User: The target is an ABM domain-containing protein from Micromonosporaceae.

Target sequence: MTEHVLSVTSATVPPESEAAVVAAYRTATEALPHMVLRTFLAKGEANEWRITTLWRSREQLEAYRRSVPTTAAVKIFKDVGAEPTVAIFDVVHETSAE

Starting minibinder sequence: NNDDDEVIPFSVPLGPGVQLHVFVFFEEDEEDEDYDYVYIFFQLYDDNAPIRNRAYRKRVRSEEARRLRRALEEALAAGDPEAALQLLLELLQ

This is the structural model for those sequences.
Amino acid sequence: MTEHVLSVTSATVPPESEAAVVAAYRTATEALPHMVLRTFLAKGEANEWRITTLWRSREQLEAYRRSVPTTAAVKIFKDVGAEPTVAIFDVVHETSAE
Amino acid sequence: NNDDDEVIPFSVPLGPGVQLHVFVFFEEDEEDEDYDYVYIFFQLYDDNAPIRNRAYRKRVRSEEARRLRRALEEALAAGDPEAALQLLLELLQ
């Protein structure tokens, strides 16, 4: 079974840019590629925002990253002048509510 | 790098600051060995606009999927991503 991976793209987004981030995220996620299982846009404390994406495999995530100038998540934040960071995690266990 | 035989990525420039990124996946139909699924994802990058996406799935006979994959790879090896795109658009009609 191919191991899934999470990518987490995080940035500080000032309040005046929040609506633009939400709108761009909605547009960028109107359709998802087969290699993406789920994605979330979340707001945390201190104006921290993150886009978290569950990918089918590390190989597919890396193929995507090599093929575009920046990931969609990075571009969303950079378009409002934010400076995102990216962290990638192997999914070692997954549980879902029934 | 193309270590994964199941995905074919390419891009087509559409104008200054505008590129269409394309990802094609081939997957066998687990329930019927005579058919495959072709997944096509379009991601439009525009320097002056938000990213826009479209995704399609087409069920085809496995022989047709193999022919399409070979034709896509040949077009891309020849440096002709517009020809590759045309193959996908014809499939989706």
């Amino acid at each position: 079974m191919t191991e899934h991976v999470l990518s987490v793209t995080s940035a500080t987004v000032p309040p005046e840019s929040e609506a633009a981030v939400v709108a761009a995220y909605r547009t960028a996620t109107e359709a998802l590629p087969h290699m993406v299982l789920r994605t979330f846009l979340a707001k945390g404390e201190a104006n921290e925002w993150r886009i978290t994406t569950l990918w089918r495999s590390r190989e597919q995530l890396e193929a995507y990253r090599r093929s575009v100038p920046t990931t969609a998540a990075v571009k969303i934040f950079k378009d409002v002048g934010a400076e995102p960071t990216v962290a990638i995690f192997d999914v070692v266990h997954e549980t879902s509510a029934e | 790098n193309n270590d994964d035989d199941e995905v074919i990525p390419f891009s087509v420039p559409l104008g200054p600051g505008v590129q269409l990124h394309v990802f094609v996946f081939f997957e066998e139909d687990e329930e019927d060995e005579d058919y495959d699924y072709v997944y096509i994802f379009f991601q439009l990058y525009d320097d002056n606009a938000p990213i826009r996406n479209r995704a399609y799935r087409k069920r085809v006979r496995s022989e047709e999927a193999r022919r399409l994959r070979r034709a896509l790879e040949e077009a891309l090896a020849a440096g002709d991503p517009e020809a590759a795109l045309q193959l996908l658009l014809e499939l989706l009609q």

Expert: All structures and outcomes here come from computational prediction, not from measurement.

User: What happens if the binder takes N to D at position 1, Q to R at 43 and I to V at 51?

Expert: Predicted affinity is much lower, so the starting design remains the baseline. On binder strand 3, R43 keeps the hydrogen bond to target Y64 but rests against A72 instead of that ring. The shorter loop residue V51 still reaches target A72 and K75 but loses A28. Position 1 makes no lasting contact either way. Looser packing may contribute, though no single mutation can be blamed.

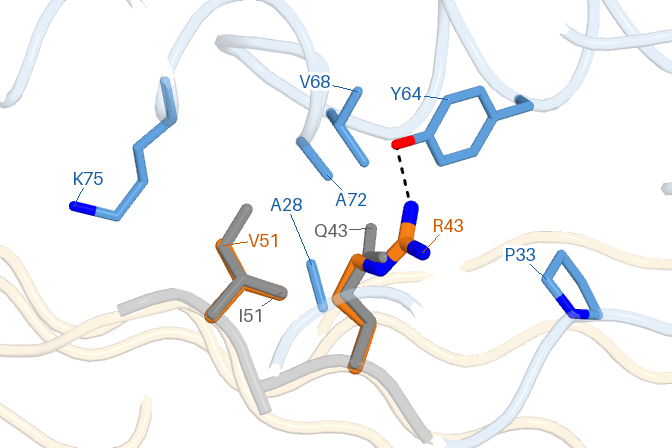
Binder mutations I to V at 51 and Q to R at 43 near target A28, Y64, A72 and K75, with old side chains gray, new ones orange and target residues blue. Throughout, dashed lines are the polar contacts of just the one model drawn; a bond that most other predictions lack is treated as absent in the text.

User: What about I to L at position 51 with A to L at 55?

Expert: The pair is predicted to weaken binding and is dropped. L51 meets the same target residues as isoleucine, A28, A72 and K75, while position 55 on strand 4 still only grazes A31 and L32. Elsewhere, binder E27 loses its hydrogen bond to target H34, but the local contacts offer no clear explanation.

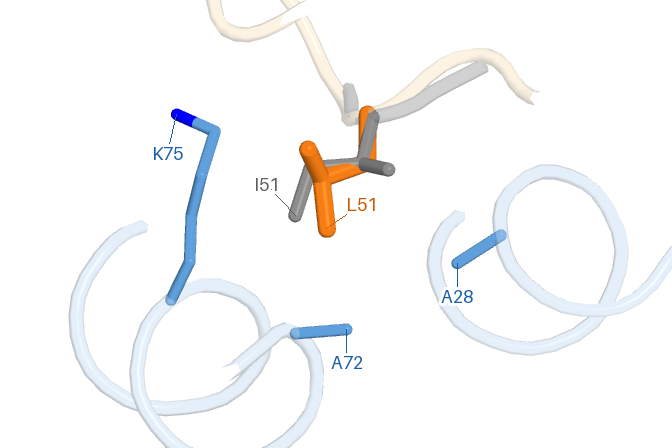
I to L at binder position 51, with target A28, A72 and K75.

User: And V to S at position 7, P to A at 9 and D to Y at 46?

Expert: Predicted binding is greatly reduced, and the baseline stands. The original residues only brush target A63, S67 and K75, respectively. The variant cannot be placed reliably on the target, so its contacts and the cause of the loss are uncertain.

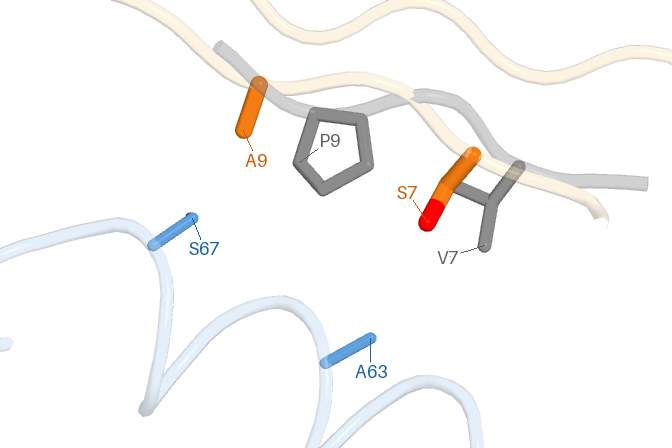
V to S at binder position 7 and P to A at 9, with target A63 and S67.

User: How does Y to H at position 45 do with D to E at 47?

Expert: Predicted affinity is higher, and this variant becomes the baseline. On strand 3, binder Y45 hydrogen-bonds to target Y64 and the backbone of T70 and A72, and touches V68, P69 and K75. The smaller H45 keeps only V68 and P69. Loop position 47 has no persistent contact in either form. The contacts do not explain the gain, and neither mutation is tested alone.

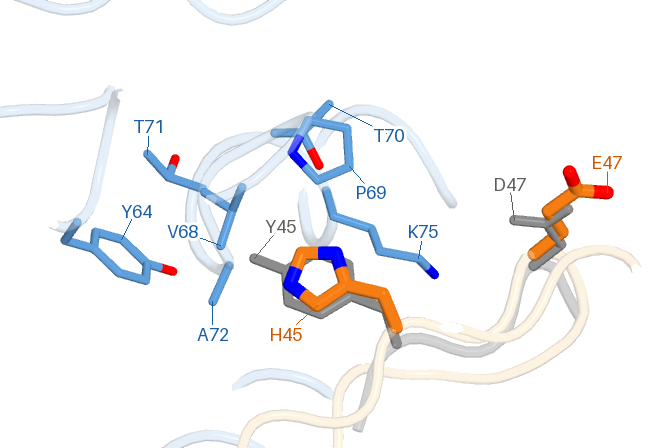
Y to H at binder position 45 and D to E at 47, with target Y64, V68, P69, T70, A72 and K75.

User: What comes of F to Y at position 41 and A to M at 55?

Expert: Together they are predicted to weaken binding, so neither is kept. Y41 on strand 3 lies against target L32 and P33 just as phenylalanine does, and M55 hardly reaches A31 and L32. The added hydroxyl and bulk find no new partners, but the loss itself is unexplained.

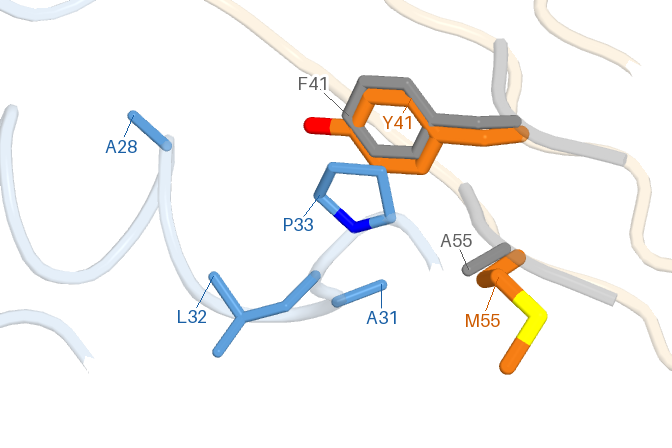
F to Y at binder position 41 and A to M at 55, with target A31, L32 and P33.

User: Suppose the binder has F to L at position 23 and H to Y at 45.

Expert: Predicted binding is reduced, and the baseline is unchanged. On strand 2, F23 covers target M35, Y64 and S67, whereas L23 misses S67. The restored Y45 touches target K75 instead of V68 and P69, without its earlier hydrogen bonds. Leucine may fill this patch less well than a ring, though reversing the mutation at 45 could also matter.

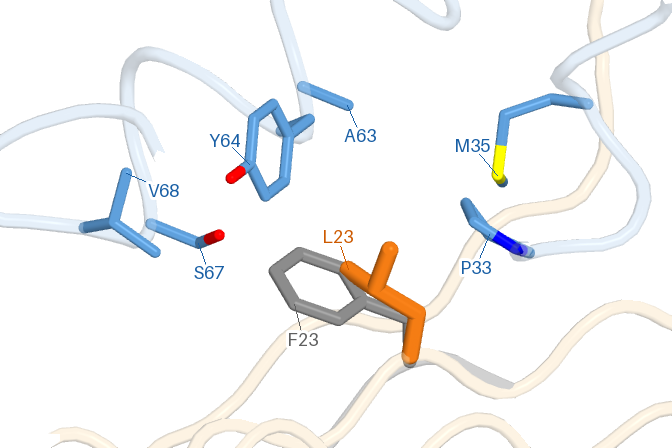
F to L at binder position 23, with target M35, Y64 and S67.

User: What about F to K at position 23, F to Y at 25 and N to V at 53?

Expert: Predicted affinity is far lower, and the variant is set aside. K23 hydrogen-bonds to target S67 but brings a charge against M35 and Y64, plausibly a costly place for one. Y25 touches target H34 as before. On strand 4, V53 contacts target A28, E30 and A31 but lacks the amide that lets asparagine bond to the A28 backbone.

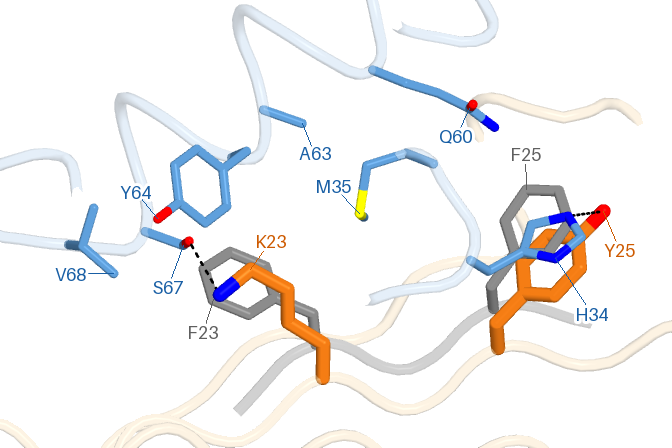
F to K at binder position 23 and F to Y at 25, with target H34, M35, Y64 and S67.

User: And F to Q at position 25 alone?

Expert: This mutation is predicted to strengthen binding and joins the baseline. In the preceding baseline, F25 on strand 2 contacts only target H34. Glutamine keeps that contact and adds hydrogen bonds to target Q60 and the M35 backbone. Its amide probably helps by satisfying polar groups that a phenyl ring cannot.

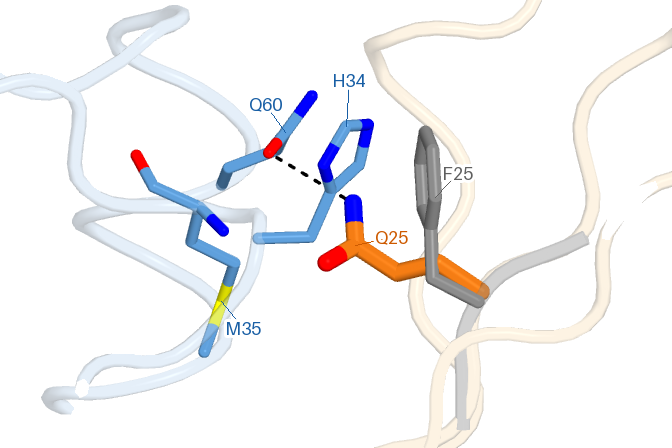
F to Q at binder position 25, with target H34, M35 and Q60.

User: What follows from N to T at position 1, D to I at 4 and Q to E at 43?

Expert: Predicted binding is essentially unchanged, so the baseline stays. Position 1 remains free of the target, and I4 gives up a backbone hydrogen bond to target Q60. E43 both touches and hydrogen-bonds to target Y64, like the similarly shaped glutamine, suggesting that either can serve here.

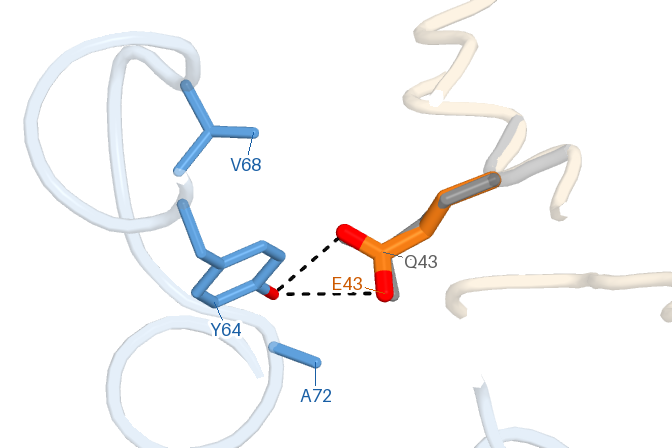
Q to E at binder position 43, with target Y64, V68 and A72.

User: How about Q to S at position 25, A to P at 49 and P to E at 50?

Expert: Predicted affinity is sharply lower, and none is carried forward. Serine appears too short, losing both hydrogen bonds of Q25 and only skimming target H34. In the binder loop, P49 keeps the backbone bond to target K75 and E50 meets T27, but neighboring I51 and R52 lose target A28 and T27, respectively. Either region could be responsible.

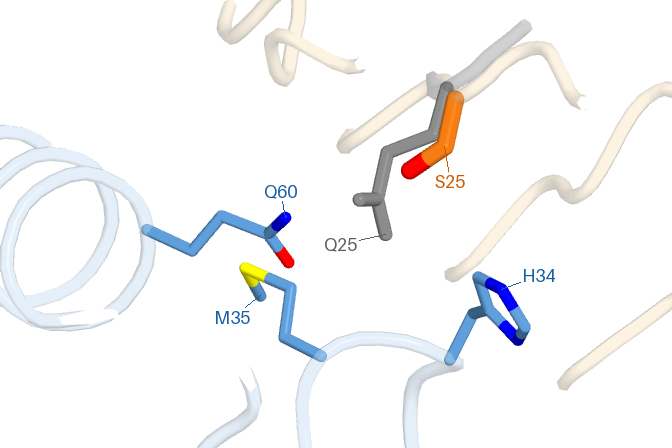
Q to S at binder position 25, with target H34, M35 and Q60.

User: What do F to Y at position 23 and D to L at 46 do?

Expert: They are predicted to weaken binding and are left out. Y23 keeps the ring's contacts and adds a hydrogen bond to target S67, while L46 loses a backbone bond to target K75. Binder H21 also loses its bond to the S67 backbone, and binder Q43 lets go of target Y64. The new bond may come at the expense of its neighbors.

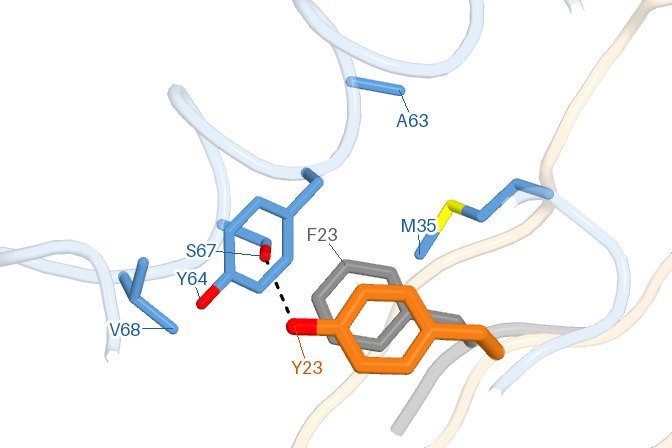
F to Y at binder position 23, with target M35, Y64 and S67.

User: And R to L at position 54?

Expert: Predicted affinity is about the same, and the baseline keeps arginine. Both side chains on strand 4 make only glancing contact with target A31, which probably explains why removing the charge matters little.

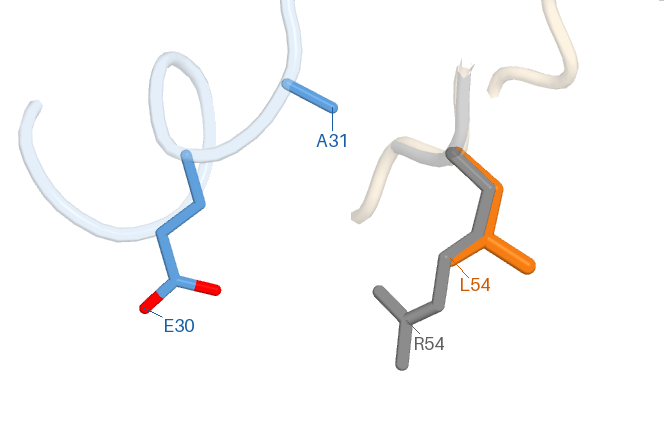
R to L at binder position 54, with target E30 and A31.

User: What about A to P at position 55?

Expert: Predicted binding is reduced, so proline is not adopted. It sits closer to target A31 and L32, but binder F41 loses target L32, and binder Q25 loses target H34 and its bond to the M35 backbone. Proline is rigid and lacks a backbone NH, so it may distort strand 4 and shift the sheet.

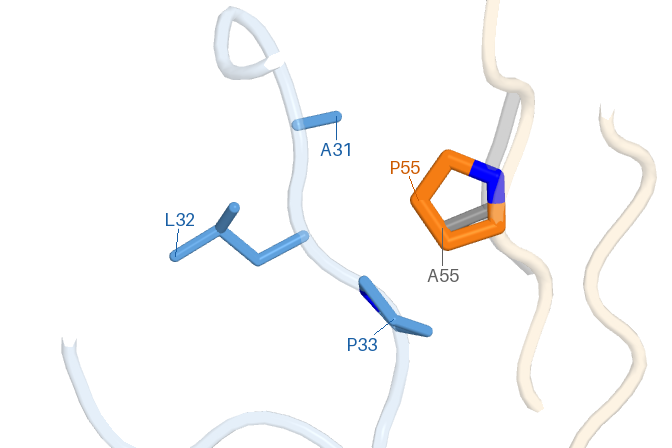
A to P at binder position 55, with target A31, L32 and P33.

User: How do Q to F at position 25, F to N at 41 and I to L at 51 fare?

Expert: The combination is predicted to weaken binding greatly, and the baseline holds. F25 touches target H34, M35 and Q60 without glutamine's hydrogen bonds. N41 trades target L32 for H34, bonding to its backbone, and L51 loses target A28. Binder V7 also comes away from the target. Undoing the favorable glutamine likely accounts for part of the drop.

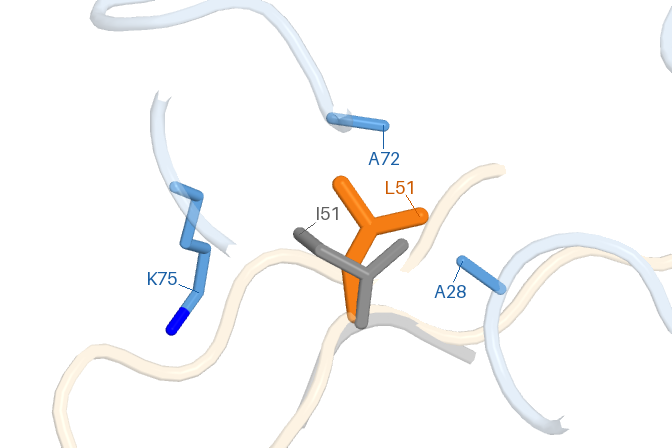
I to L at binder position 51, with target A28, A72 and K75.

User: And N to H at position 1, Y to Q at 39 and I to V at 51?

Expert: Predicted affinity is lower, so these are discarded. H1 makes no stable contact, Q39 on strand 3 still meets target H34, and V51 retains target A28, A72 and K75. Binder Q25 does lose its bond to the target M35 backbone. Smaller side chains may fit less snugly, but the cause is unclear.

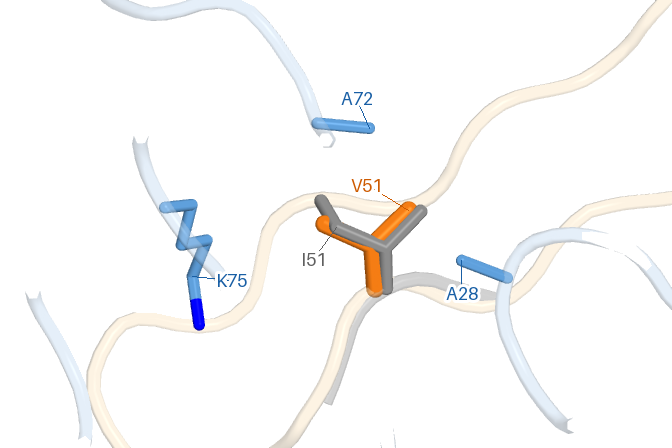
I to V at binder position 51, with target A28, A72 and K75.

User: What happens with Q to R at position 19, F to N at 41 and A to S at 55?

Expert: Predicted binding is improved, making this the new baseline. Position 19 on strand 2 has no regular target partner before or after. N41 keeps target P33 but releases L32, whose backbone now hydrogen-bonds to binder S55. Binder D5 gains a bond to target Q60, and binder P50 settles against A24 and T27. Small polar residues may suit this loop's exposed backbone, though N41 also appears in a much poorer variant and none of the three is isolated.

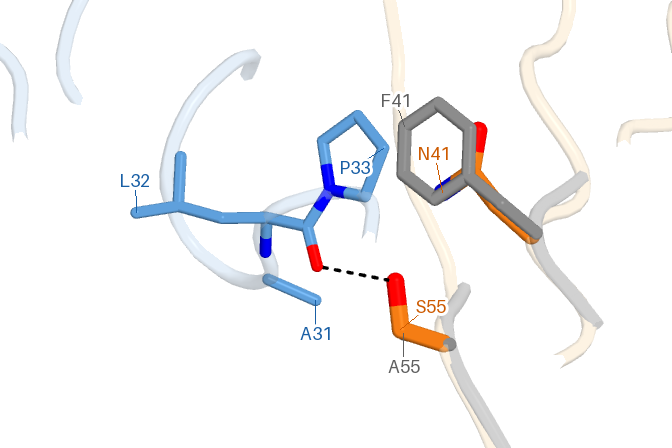
F to N at binder position 41 and A to S at 55, with target A31, L32 and P33.

User: What about H to Y at position 21?

Expert: There is no appreciable change in predicted affinity, so histidine stays. On strand 2, H21 touches target V68 and hydrogen-bonds to the S67 backbone. Tyrosine loses that bond but spreads over S67, V68 and P69, apparently an even trade.

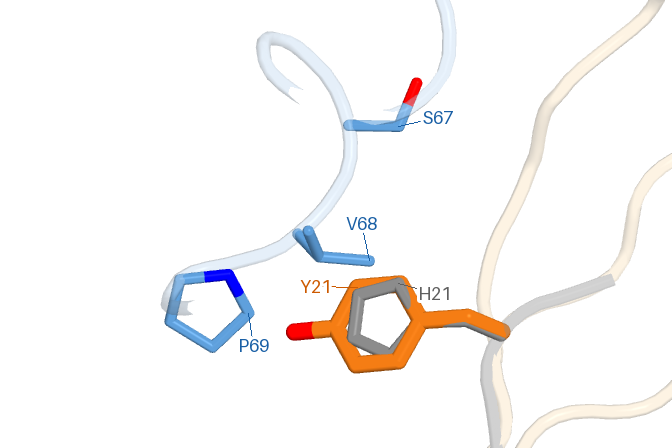
H to Y at binder position 21, with target S67, V68 and P69.

User: Which design is best overall, and what does this target want?

Expert: The best design carries Q to R at position 19, F to Q at 25, F to N at 41, Y to H at 45, D to E at 47 and A to S at 55. Its predicted affinity is far higher than the starting design's, and its interface is modelled with confidence.

Final sequence: NNDDDEVIPFSVPLGPGVRLHVFVQFEEDEEDEDYDYVYINFQLHDENAPIRNRSYRKRVRSEEARRLRRALEEALAAGDPEAALQLLLELLQ

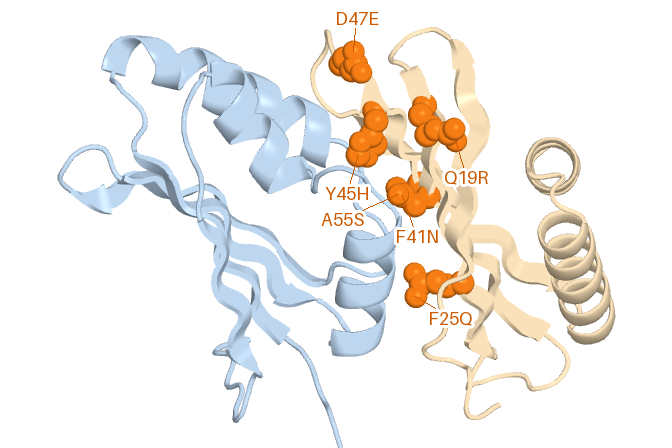
The whole final complex, with the target pale blue, the binder pale orange and side chains that differ from the start as orange spheres.

The predictions favor a binder sheet that pairs hydrophobic packing with well-placed polar groups. The clearest preference is glutamine at binder position 25, long enough to bond to target Q60 and the M35 backbone. They also favor F23 over target M35 and Y64, and I51 among target A28, A72 and K75, although every replacement at those positions comes with other mutations.

Around this core, the favored design has glutamine at 43 for target Y64, with glutamate apparently tolerated, and rings at 21 and 45 against target V68. Binder E27 and Y39 flank target H34, N41 meets P33, and the small polar N53 and S55 bond to the backbone of target A28 and L32. Position 54 tolerates leucine.

The predictions argue against proline at 55 and, less directly, against bulky residues there, a charge at 23, or a short or aromatic side chain at 25. Added contacts appear worthwhile only when the rest of the interface stays in place.